# Fitting a nanobody to an FeS cluster biogenesis protein

How can a binder cover greasy side chains while also satisfying the charges and backbone groups beside them? That is the problem posed by this FeS cluster biogenesis domain-containing protein from Nitrospirota, whose site mixes hydrophobic and polar residues across strands and a helix. All structures and outcomes here are computed, and none comes from a binding measurement.

Target: MNTPDTTTPAPVVTLSESAVKEVKRLINVQGMTEGGLRLGVKGGGCSGLSYTINFDDKIGQYDAVYDIEGIKVIVDAKSAIYLQGTQLDFQKDLMGGQFKFVNPNANKTCGCGESFSA

Starting nanobody: DVQLVESGGGSVQAGGSLRLSCAASGKTSRLSIMGWFRQAPGKEREGVAAGSILYANRYYADSVKGRFTVSLDNAENTVYLQMNSLKPEDTALYYCAATTAIVIGPVEDDDMNYWGQGTQVTVSS

Co-folded model of the target and the binder:
């Protein structure tokens, strides 16, 4: 019996169970049979930085690639600094669904919504 | 590989209404958000309203809340903007925009992958 490889470095970012389910659903609906989930940050938003989520079939030289519950997760080296220790969550509510990045050890967010201060 | 074509602009008196339409064609299956931006002369382009294709979320600039309604027809790959109680300050070139990105937080113009040519809305006092 093959045991999982437990020597693989822990991913810089984690996905909640609900986020995993929703990402797999979107991959199927959009026909993304190759590539993966690119998580990153960019300038903008209330605090000057915003999280980004894309489906991407290109992997660059400086990308870190993780397998999280069967999902290929791609993070560029620069974004990894800001994503360290965060979790991607998906929250379904009466108005629809929404992805969020959360830091389980932090209680501070930008007052204008999903943006963050680093 | 996505083309956006706006229609429905024109001139109207203050207090009037207009309905903008934007049809998307091409490789539309990966679109996640469609919406509207506007640019008045001498001003930066600003977000007006957007709708998630994936979810039911709708987003509005504070200046248009209660007056404008964005809606989507996913079967026709079309986004609409119903503009009621129009003011002279709403005069601008209105652009349709779309993205394949899953946006967390405010929907901004640098999130958009595709842009239409724009349709002029003029509101006279």
């Amino acid at each position: 019996m093959n045991t999982p490889d437990t020597t693989t470095p822990a991913p810089v970012v984690t996905l909640s169970e609900s986020a995993v389910k929703e990402v797999k659903r979107l991959i199927n609906v959009q026909g993304m049979t190759e590539g993966g989930l690119r998580l990153g940050v960019k300038g903008g938003g209330c605090s000057g930085l915003s999280y980004t989520i894309n489906f991407d079939d290109k992997i660059g030289q400086y990308d870190a690639v993780y397998d999280i519950e069967g999902i290929k997760v791609i993070v560029d080296a620069k974004s990894a600094i800001y994503l360290q220790g965060t979790q991607l969550d998906f929250q379904k509510d009466l108005m629809g669904g929404q992805f969020k990045f959360v830091n389980p050890n932090a209680n501070k967010t930008c007052g204008c919504g999903e943006s963050f201060s680093a | 590989d996505v083309q956006l074509v706006e229609s429905g602009g024109g001139s109207v008196q203050a207090g009037g209404s207009l309905r903008l339409s934007c049809a998307a064609s091409g490789k539309t299956s990966r679109l996640s958000i469609m919406g509207w931006f506007r640019q008045a002369p001498g001003k930066e382009r600003e977000g007006v309203a957007a709708g998630s294709i994936l979810y039911a979320n709708r987003y509005y600039a504070d200046s248009v809340k209660g007056r404008f309604t964005v809606s989507l027809d996913n079967a026709e790959n079309t986004v609409y903007l119903q503009m009621n109680s129009l003011k002279p300050e709403d005069t601008a070139l209105y652009y349709c925009a779309a993205t394949t990105a899953i946006v967390i937080g405010p929907v901004e113009d640098d999130d958009m992958n595709y842009w239409g040519q724009g349709t002029q809305v003029t509101v006279s006092s």

Numbering runs sequentially along each chain rather than by an antibody scheme. Every mutation is in the nanobody and is made on the current lead, initially the starting sequence.

## Design 1: I104Y

Is the I104Y variant a stronger or weaker binder than the current lead?

Result: Much weaker, by prediction. Ile104, in CDR3, rests against target Ile53, Phe99, Phe101 and Glu114. With tyrosine there, no reliable binding pose emerges. A rigid ring with a polar tip may be too bulky for this largely hydrophobic spot.

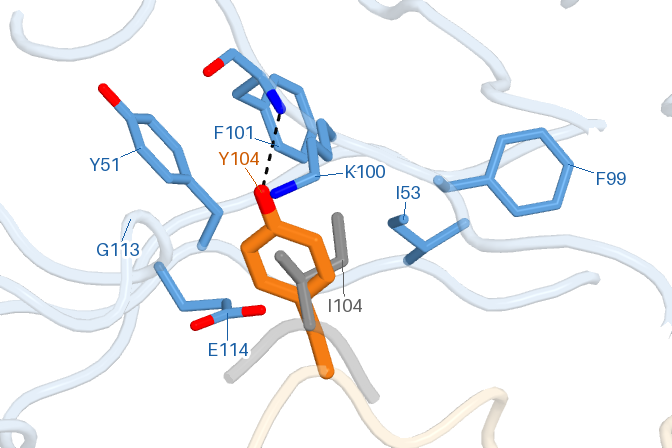
I104Y near target Ile53, Phe99 and Phe101, with the old side chain gray, the new one orange and target residues blue. These views use one predicted model apiece and draw its polar contacts as dashes; some don't hold up in repeat predictions, and the text doesn't count them.

## Design 2: Y55M and D110T

How should this variant rank against the current lead?

Result: Far below it in predicted binding. Tyr55, in CDR2, hydrogen-bonds to target Glu22 and packs against Glu22, Phe90 and Gly97. Asp110, in CDR3, forms a salt bridge with target Lys42. Methionine lacks the ring and hydroxyl, and threonine lacks the charge. The variant cannot be placed with confidence, and either loss could be responsible.

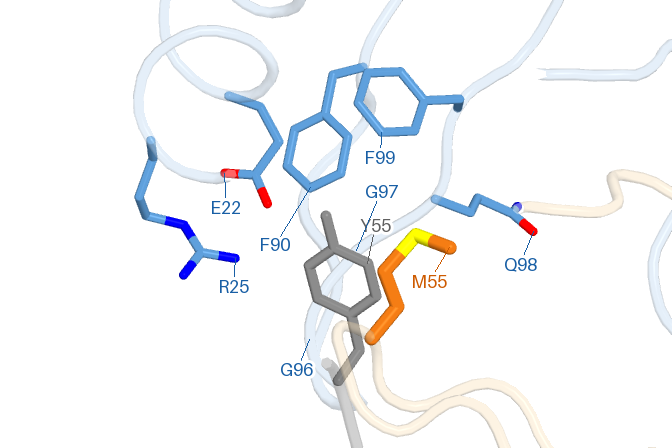
Y55M beside target Glu22, Phe90 and Gly97.

## Design 3: A101E and D110E

Would this variant outcompete the current lead for the target?

Result: Plausibly not; they are modelled as evenly matched. Ala101, in CDR3, only grazes target Ile53 and Asn54, whereas Glu101 packs against Asn54 and forms a salt bridge with Lys42. Meanwhile Glu110 loses the bridge that Asp110 makes to that lysine. Gain and loss may cancel, and the lead is unchanged.

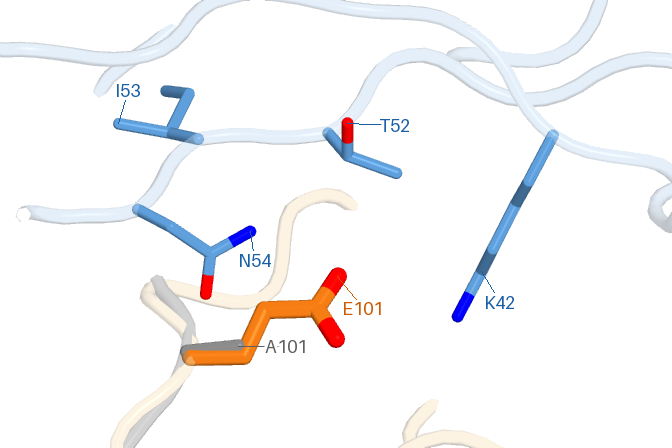
A101E with target Lys42, Thr52, Ile53 and Asn54.

## Design 4: Y55F and I104M

Judge this variant: does binding to the target drop?

Result: Yes, it is predicted to drop sharply, with no dependable pose. Phenylalanine keeps the ring at position 55 but lacks the hydroxyl for target Glu22. Methionine replaces the branched Ile104 with a flexible chain near target Phe99 and Phe101. Both changes look conservative, and their effects cannot be separated.

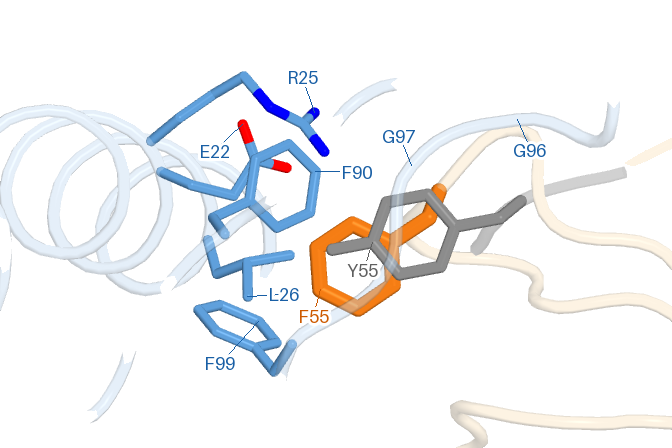
Y55F near target Glu22, Phe90 and Gly97.

## Design 5: Y55R and G105H

Were the binder to carry these mutations, how would it fare?

Result: Likely far worse than the current lead, and its computed placement is uncertain. Arginine could in principle pair with target Glu22, but it may replace tyrosine's ring poorly against Phe90. Gly105, in CDR3, just brushes target Glu114, and histidine there adds bulk and restricts the backbone, which could also hurt.

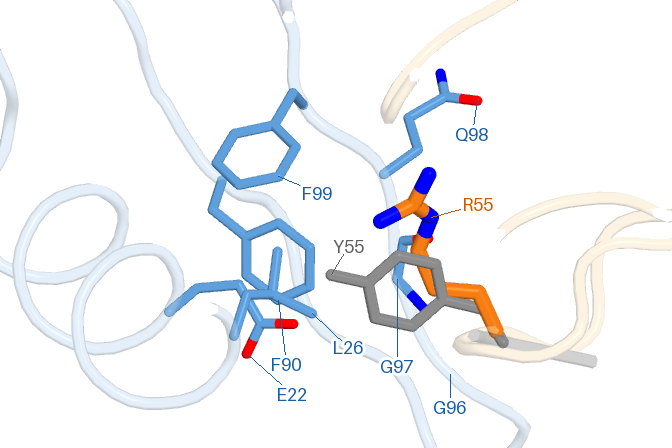
Y55R with target Glu22, Phe90 and Phe99.

## Design 6: Y55E and A56W

Is this variant a stronger or weaker binder than the current lead?

Result: Predicted to be much weaker. Glutamate replaces a hydrogen-bond partner of target Glu22 with a like charge. Next door, tryptophan greatly enlarges Ala56, which has only slight contact with target Met95. Repulsion and crowding are both plausible, but there is no trustworthy pose to check.

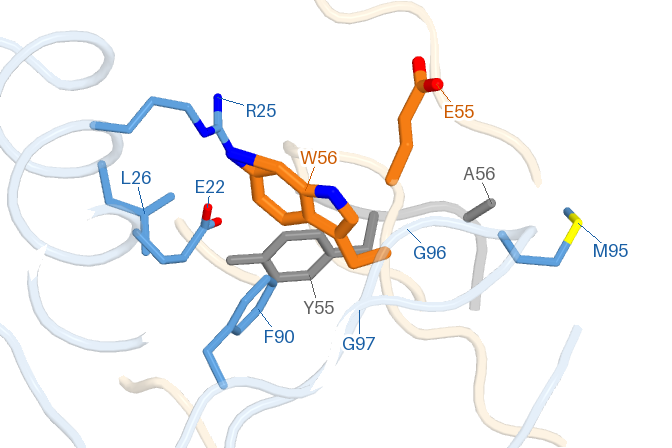
Y55E and A56W near target Glu22, Phe90 and Met95.

## Design 7: Y55R and A101T

Where should this variant rank relative to the current lead?

Result: Far below it, by prediction, again without a settled pose. Thr101 adds a small polar branch near target Ile53 and Asn54, while Arg55 removes the ring beside Phe90. Tyr55 is missing from several poor designs, which casts suspicion on its loss, although a second mutation always accompanies it.

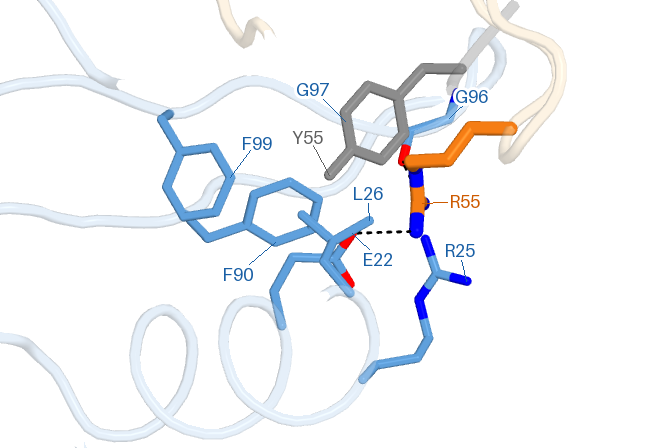
Y55R beside target Glu22, Leu26 and Phe90.

## Design 8: I102N and D111N

Would this variant outcompete the current lead?

Result: No, it is expected to lose. Ile102, in CDR3, makes a backbone-to-backbone hydrogen bond with target Ile53 and packs against Ile53, Phe55 and Phe99. Asp111 forms a salt bridge with target Lys42. The asparagines put a polar group in a greasy patch and remove a charge. Either could matter, and the variant's pose is unresolved.

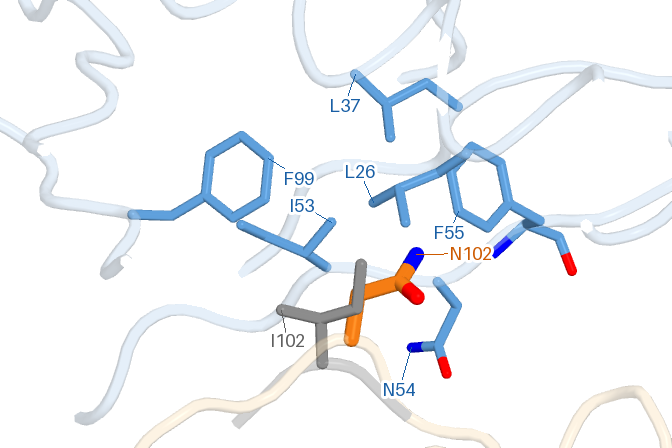
I102N laid onto the earlier design's pose, with target Ile53, Phe55 and Phe99.

## Design 9: P106H and V107W

With these mutations, does binding to the target drop?

Result: No, predicted binding climbs, and this becomes the current lead. Pro106, in CDR3, scarcely reaches target Cys112. His106 packs against target Gly44 and Gly45 and hydrogen-bonds to Ser50 and the Gly45 backbone. Neither Val107 nor Trp107 makes lasting contact.

The pose also shifts. Nanobody Val103 gains a backbone bond with target Ile53, Tyr55 reaches target Phe99, and Ile102 reaches target Leu26, while Ile104 loses its packing on target Ile53, Phe99 and Phe101. Histidine's polar ring plausibly suits its surroundings, but neither mutation is tested alone.

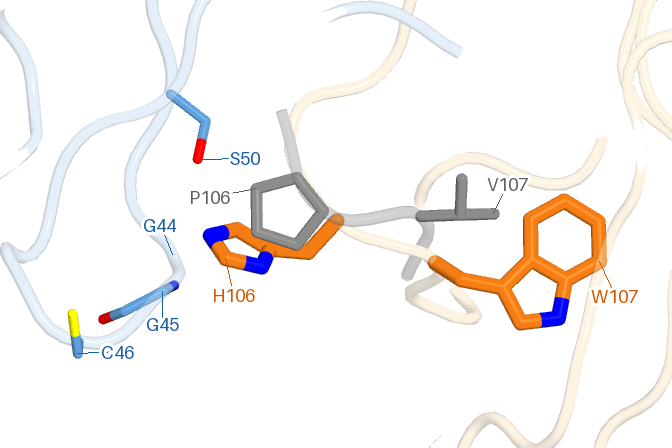
P106H and V107W, with the old binder laid onto the new pose, near target Gly44, Gly45, Cys46 and Ser50.

## Design 10: I102Y

Were the binder to carry I102Y, how would it fare?

Result: Likely worse than the current lead in the modelled complex. Tyr102 keeps the backbone bond to target Ile53 and packs against Ile53 and Phe99, but loses isoleucine's contacts with Leu26 and Phe55. The pose moves, costing nanobody Val103 its hold on target Ile53 and nanobody Glu108 its salt bridge with target Lys42. The patch seems to suit a compact hydrophobic side chain.

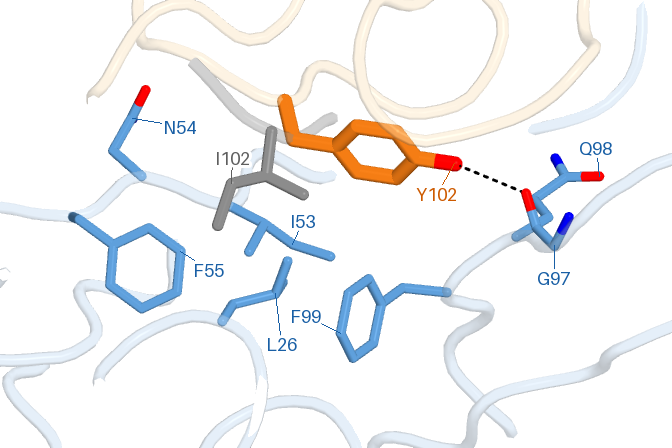
I102Y among target Leu26, Ile53, Phe55 and Phe99.

## Design 11: S32A and V103I

Is this variant a stronger or weaker binder than the current lead?

Result: Neither; it is predicted to be about on par and is not carried forward. Ser32, in CDR1, grazes target Gln30, and Ala32 makes no steady contact. Ile103 keeps valine's packing and backbone bond with target Ile53, so its extra carbon appears to add little.

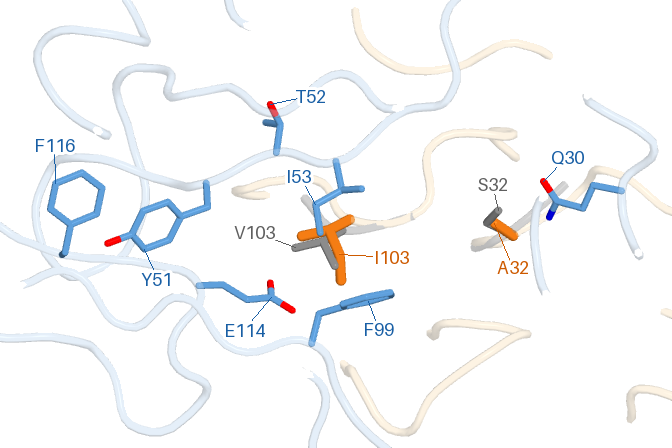
V103I and S32A, with target Gln30, Thr52 and Ile53.

## Design 12: W107I

How should W107I rank against the current lead?

Result: Above it in predicted binding, so Ile107 is kept. Neither side chain steadily touches the target. Elsewhere, nanobody Tyr59 gains packing and a hydrogen bond with target Glu114, and Ile104 gains a backbone bond to target Lys42. Nanobody Ala56 and Ile102 lose their packing on target Met95 and Leu26, respectively. Direct contacts do not explain the gain; the smaller residue may let CDR3 settle differently.

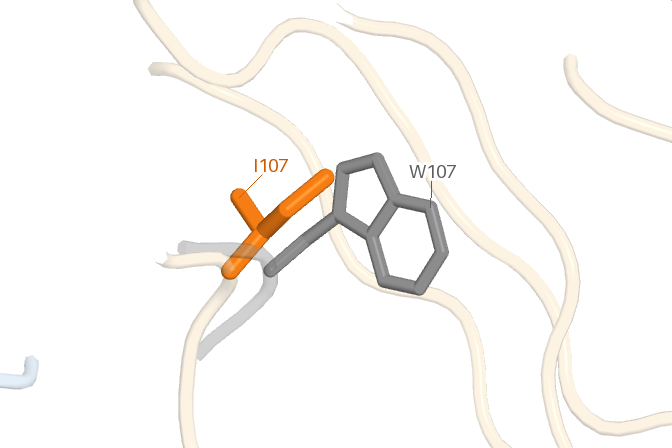
W107I, with no target residue close enough to be drawn.

## Design 13: S32A and A101T

Would this variant outcompete the current lead?

Result: Yes, the prediction suggests it would, and both mutations are kept. Ala32 gives up serine's faint contact with target Gln30. Where Ala101 only skims the strand, Thr101 packs against target Thr52 and Asn54 and hydrogen-bonds to Asn54.

The pose shifts, and nanobody Ile104 gains a backbone bond with target Tyr51 and packing on Phe99. Nanobody Asn57 switches its hydrogen bond from target Glu114 to Gln98, and Tyr59 also leaves Glu114. Threonine's methyl and hydroxyl plausibly suit this polar strand, though its contribution is not isolated. Its appearance in design 7 adds to the suspicion on Y55R there.

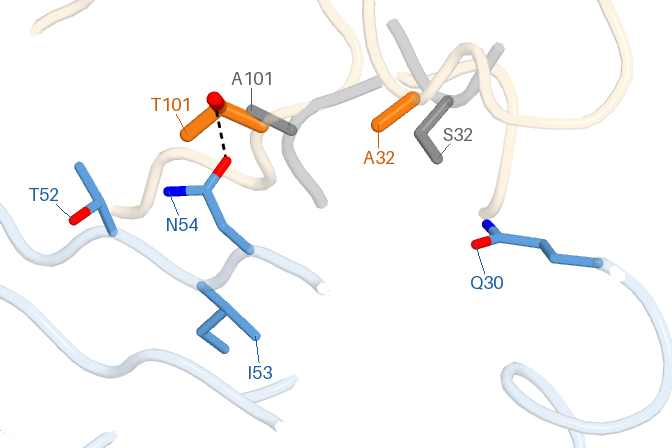
A101T and S32A, with target Gln30, Thr52, Ile53 and Asn54.

## Design 14: L54Y

Judge L54Y: does binding to the target drop?

Result: No, predicted binding holds steady, and the lead keeps Leu54. Both side chains at this CDR2 position pack against target Leu26, and tyrosine adds a hydrogen bond to Gln30. That bond may do little more than replace bonds to water.

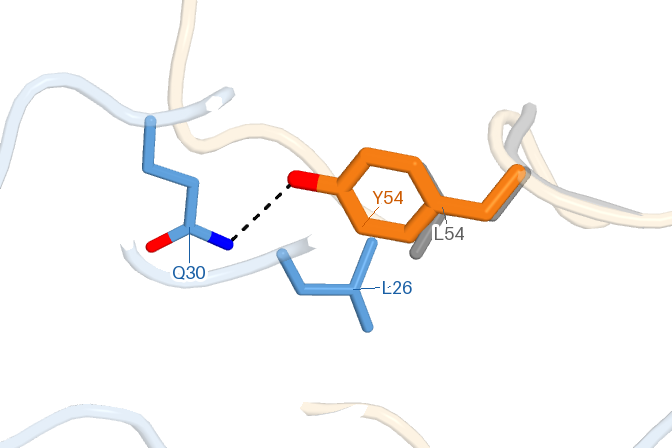
L54Y beside target Leu26 and Gln30.

## Design 15: S29N and D111E

Carrying these mutations, how would the binder fare?

Result: Far worse than the current lead, by prediction. Asn29, in CDR1, grazes target Gln30 as serine does, and Glu111 keeps aspartate's packing and salt bridge with target Lys42, so local contacts do not explain the fall.

The pose moves, however. Nanobody Thr101 leaves target Thr52, and Ile104 loses its Tyr51 backbone bond and Phe99 packing. Nanobody Ile102, Val103 and His106 gain packing on target Phe55, Ile53 and Gly45, respectively, apparently without compensating. The longer acid may displace CDR3, but S29N cannot be excluded.

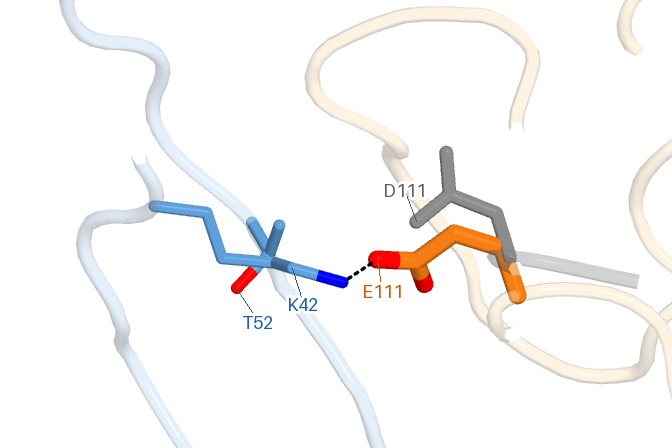
D111E with target Lys42 and Thr52.

## The best design

Design 13 is the overall best. It carries S32A, A101T, P106H and V107I, has a confidently modelled interface, and is predicted to bind far better than the starting nanobody.

Final sequence: DVQLVESGGGSVQAGGSLRLSCAASGKTSRLAIMGWFRQAPGKEREGVAAGSILYANRYYADSVKGRFTVSLDNAENTVYLQMNSLKPEDTALYYCAATTTIVIGHIEDDDMNYWGQGTQVTVSS

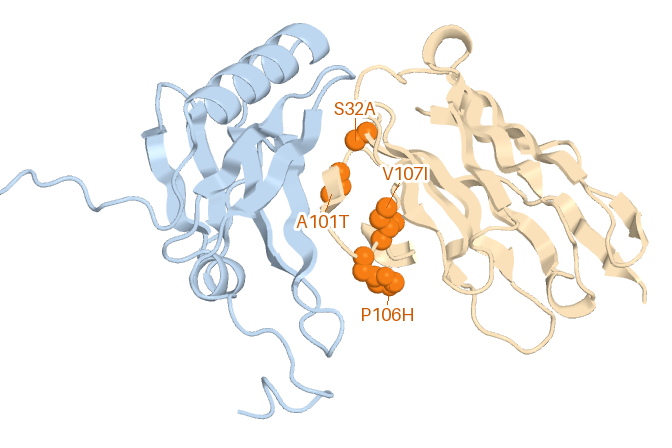
The whole final complex, with the target pale blue, the binder pale orange and side chains that differ from the start as orange spheres.

## What this target wants

The predictions favor a CDR3 that makes backbone bonds with target Tyr51 and Ile53, while compact isoleucines at nanobody positions 102 and 104 cover Ile53, Phe99 and Phe101. Around that core, they favor nanobody Thr101 against target Asn54, His106 near target Ser50, and the acids Glu108 and Asp111 at target Lys42. Position 107 does better with isoleucine than tryptophan, despite making no steady contact.

In CDR2, they favor keeping Tyr55, with its ring against target Phe90 and Phe99 and its hydroxyl available to Glu22. Position 54 accepts leucine or tyrosine against target Leu26.

The clearest mutation to avoid is tyrosine at 102 or 104. Replacing Tyr55 or altering Asp111 also looks risky, although those predictions all come from paired mutations.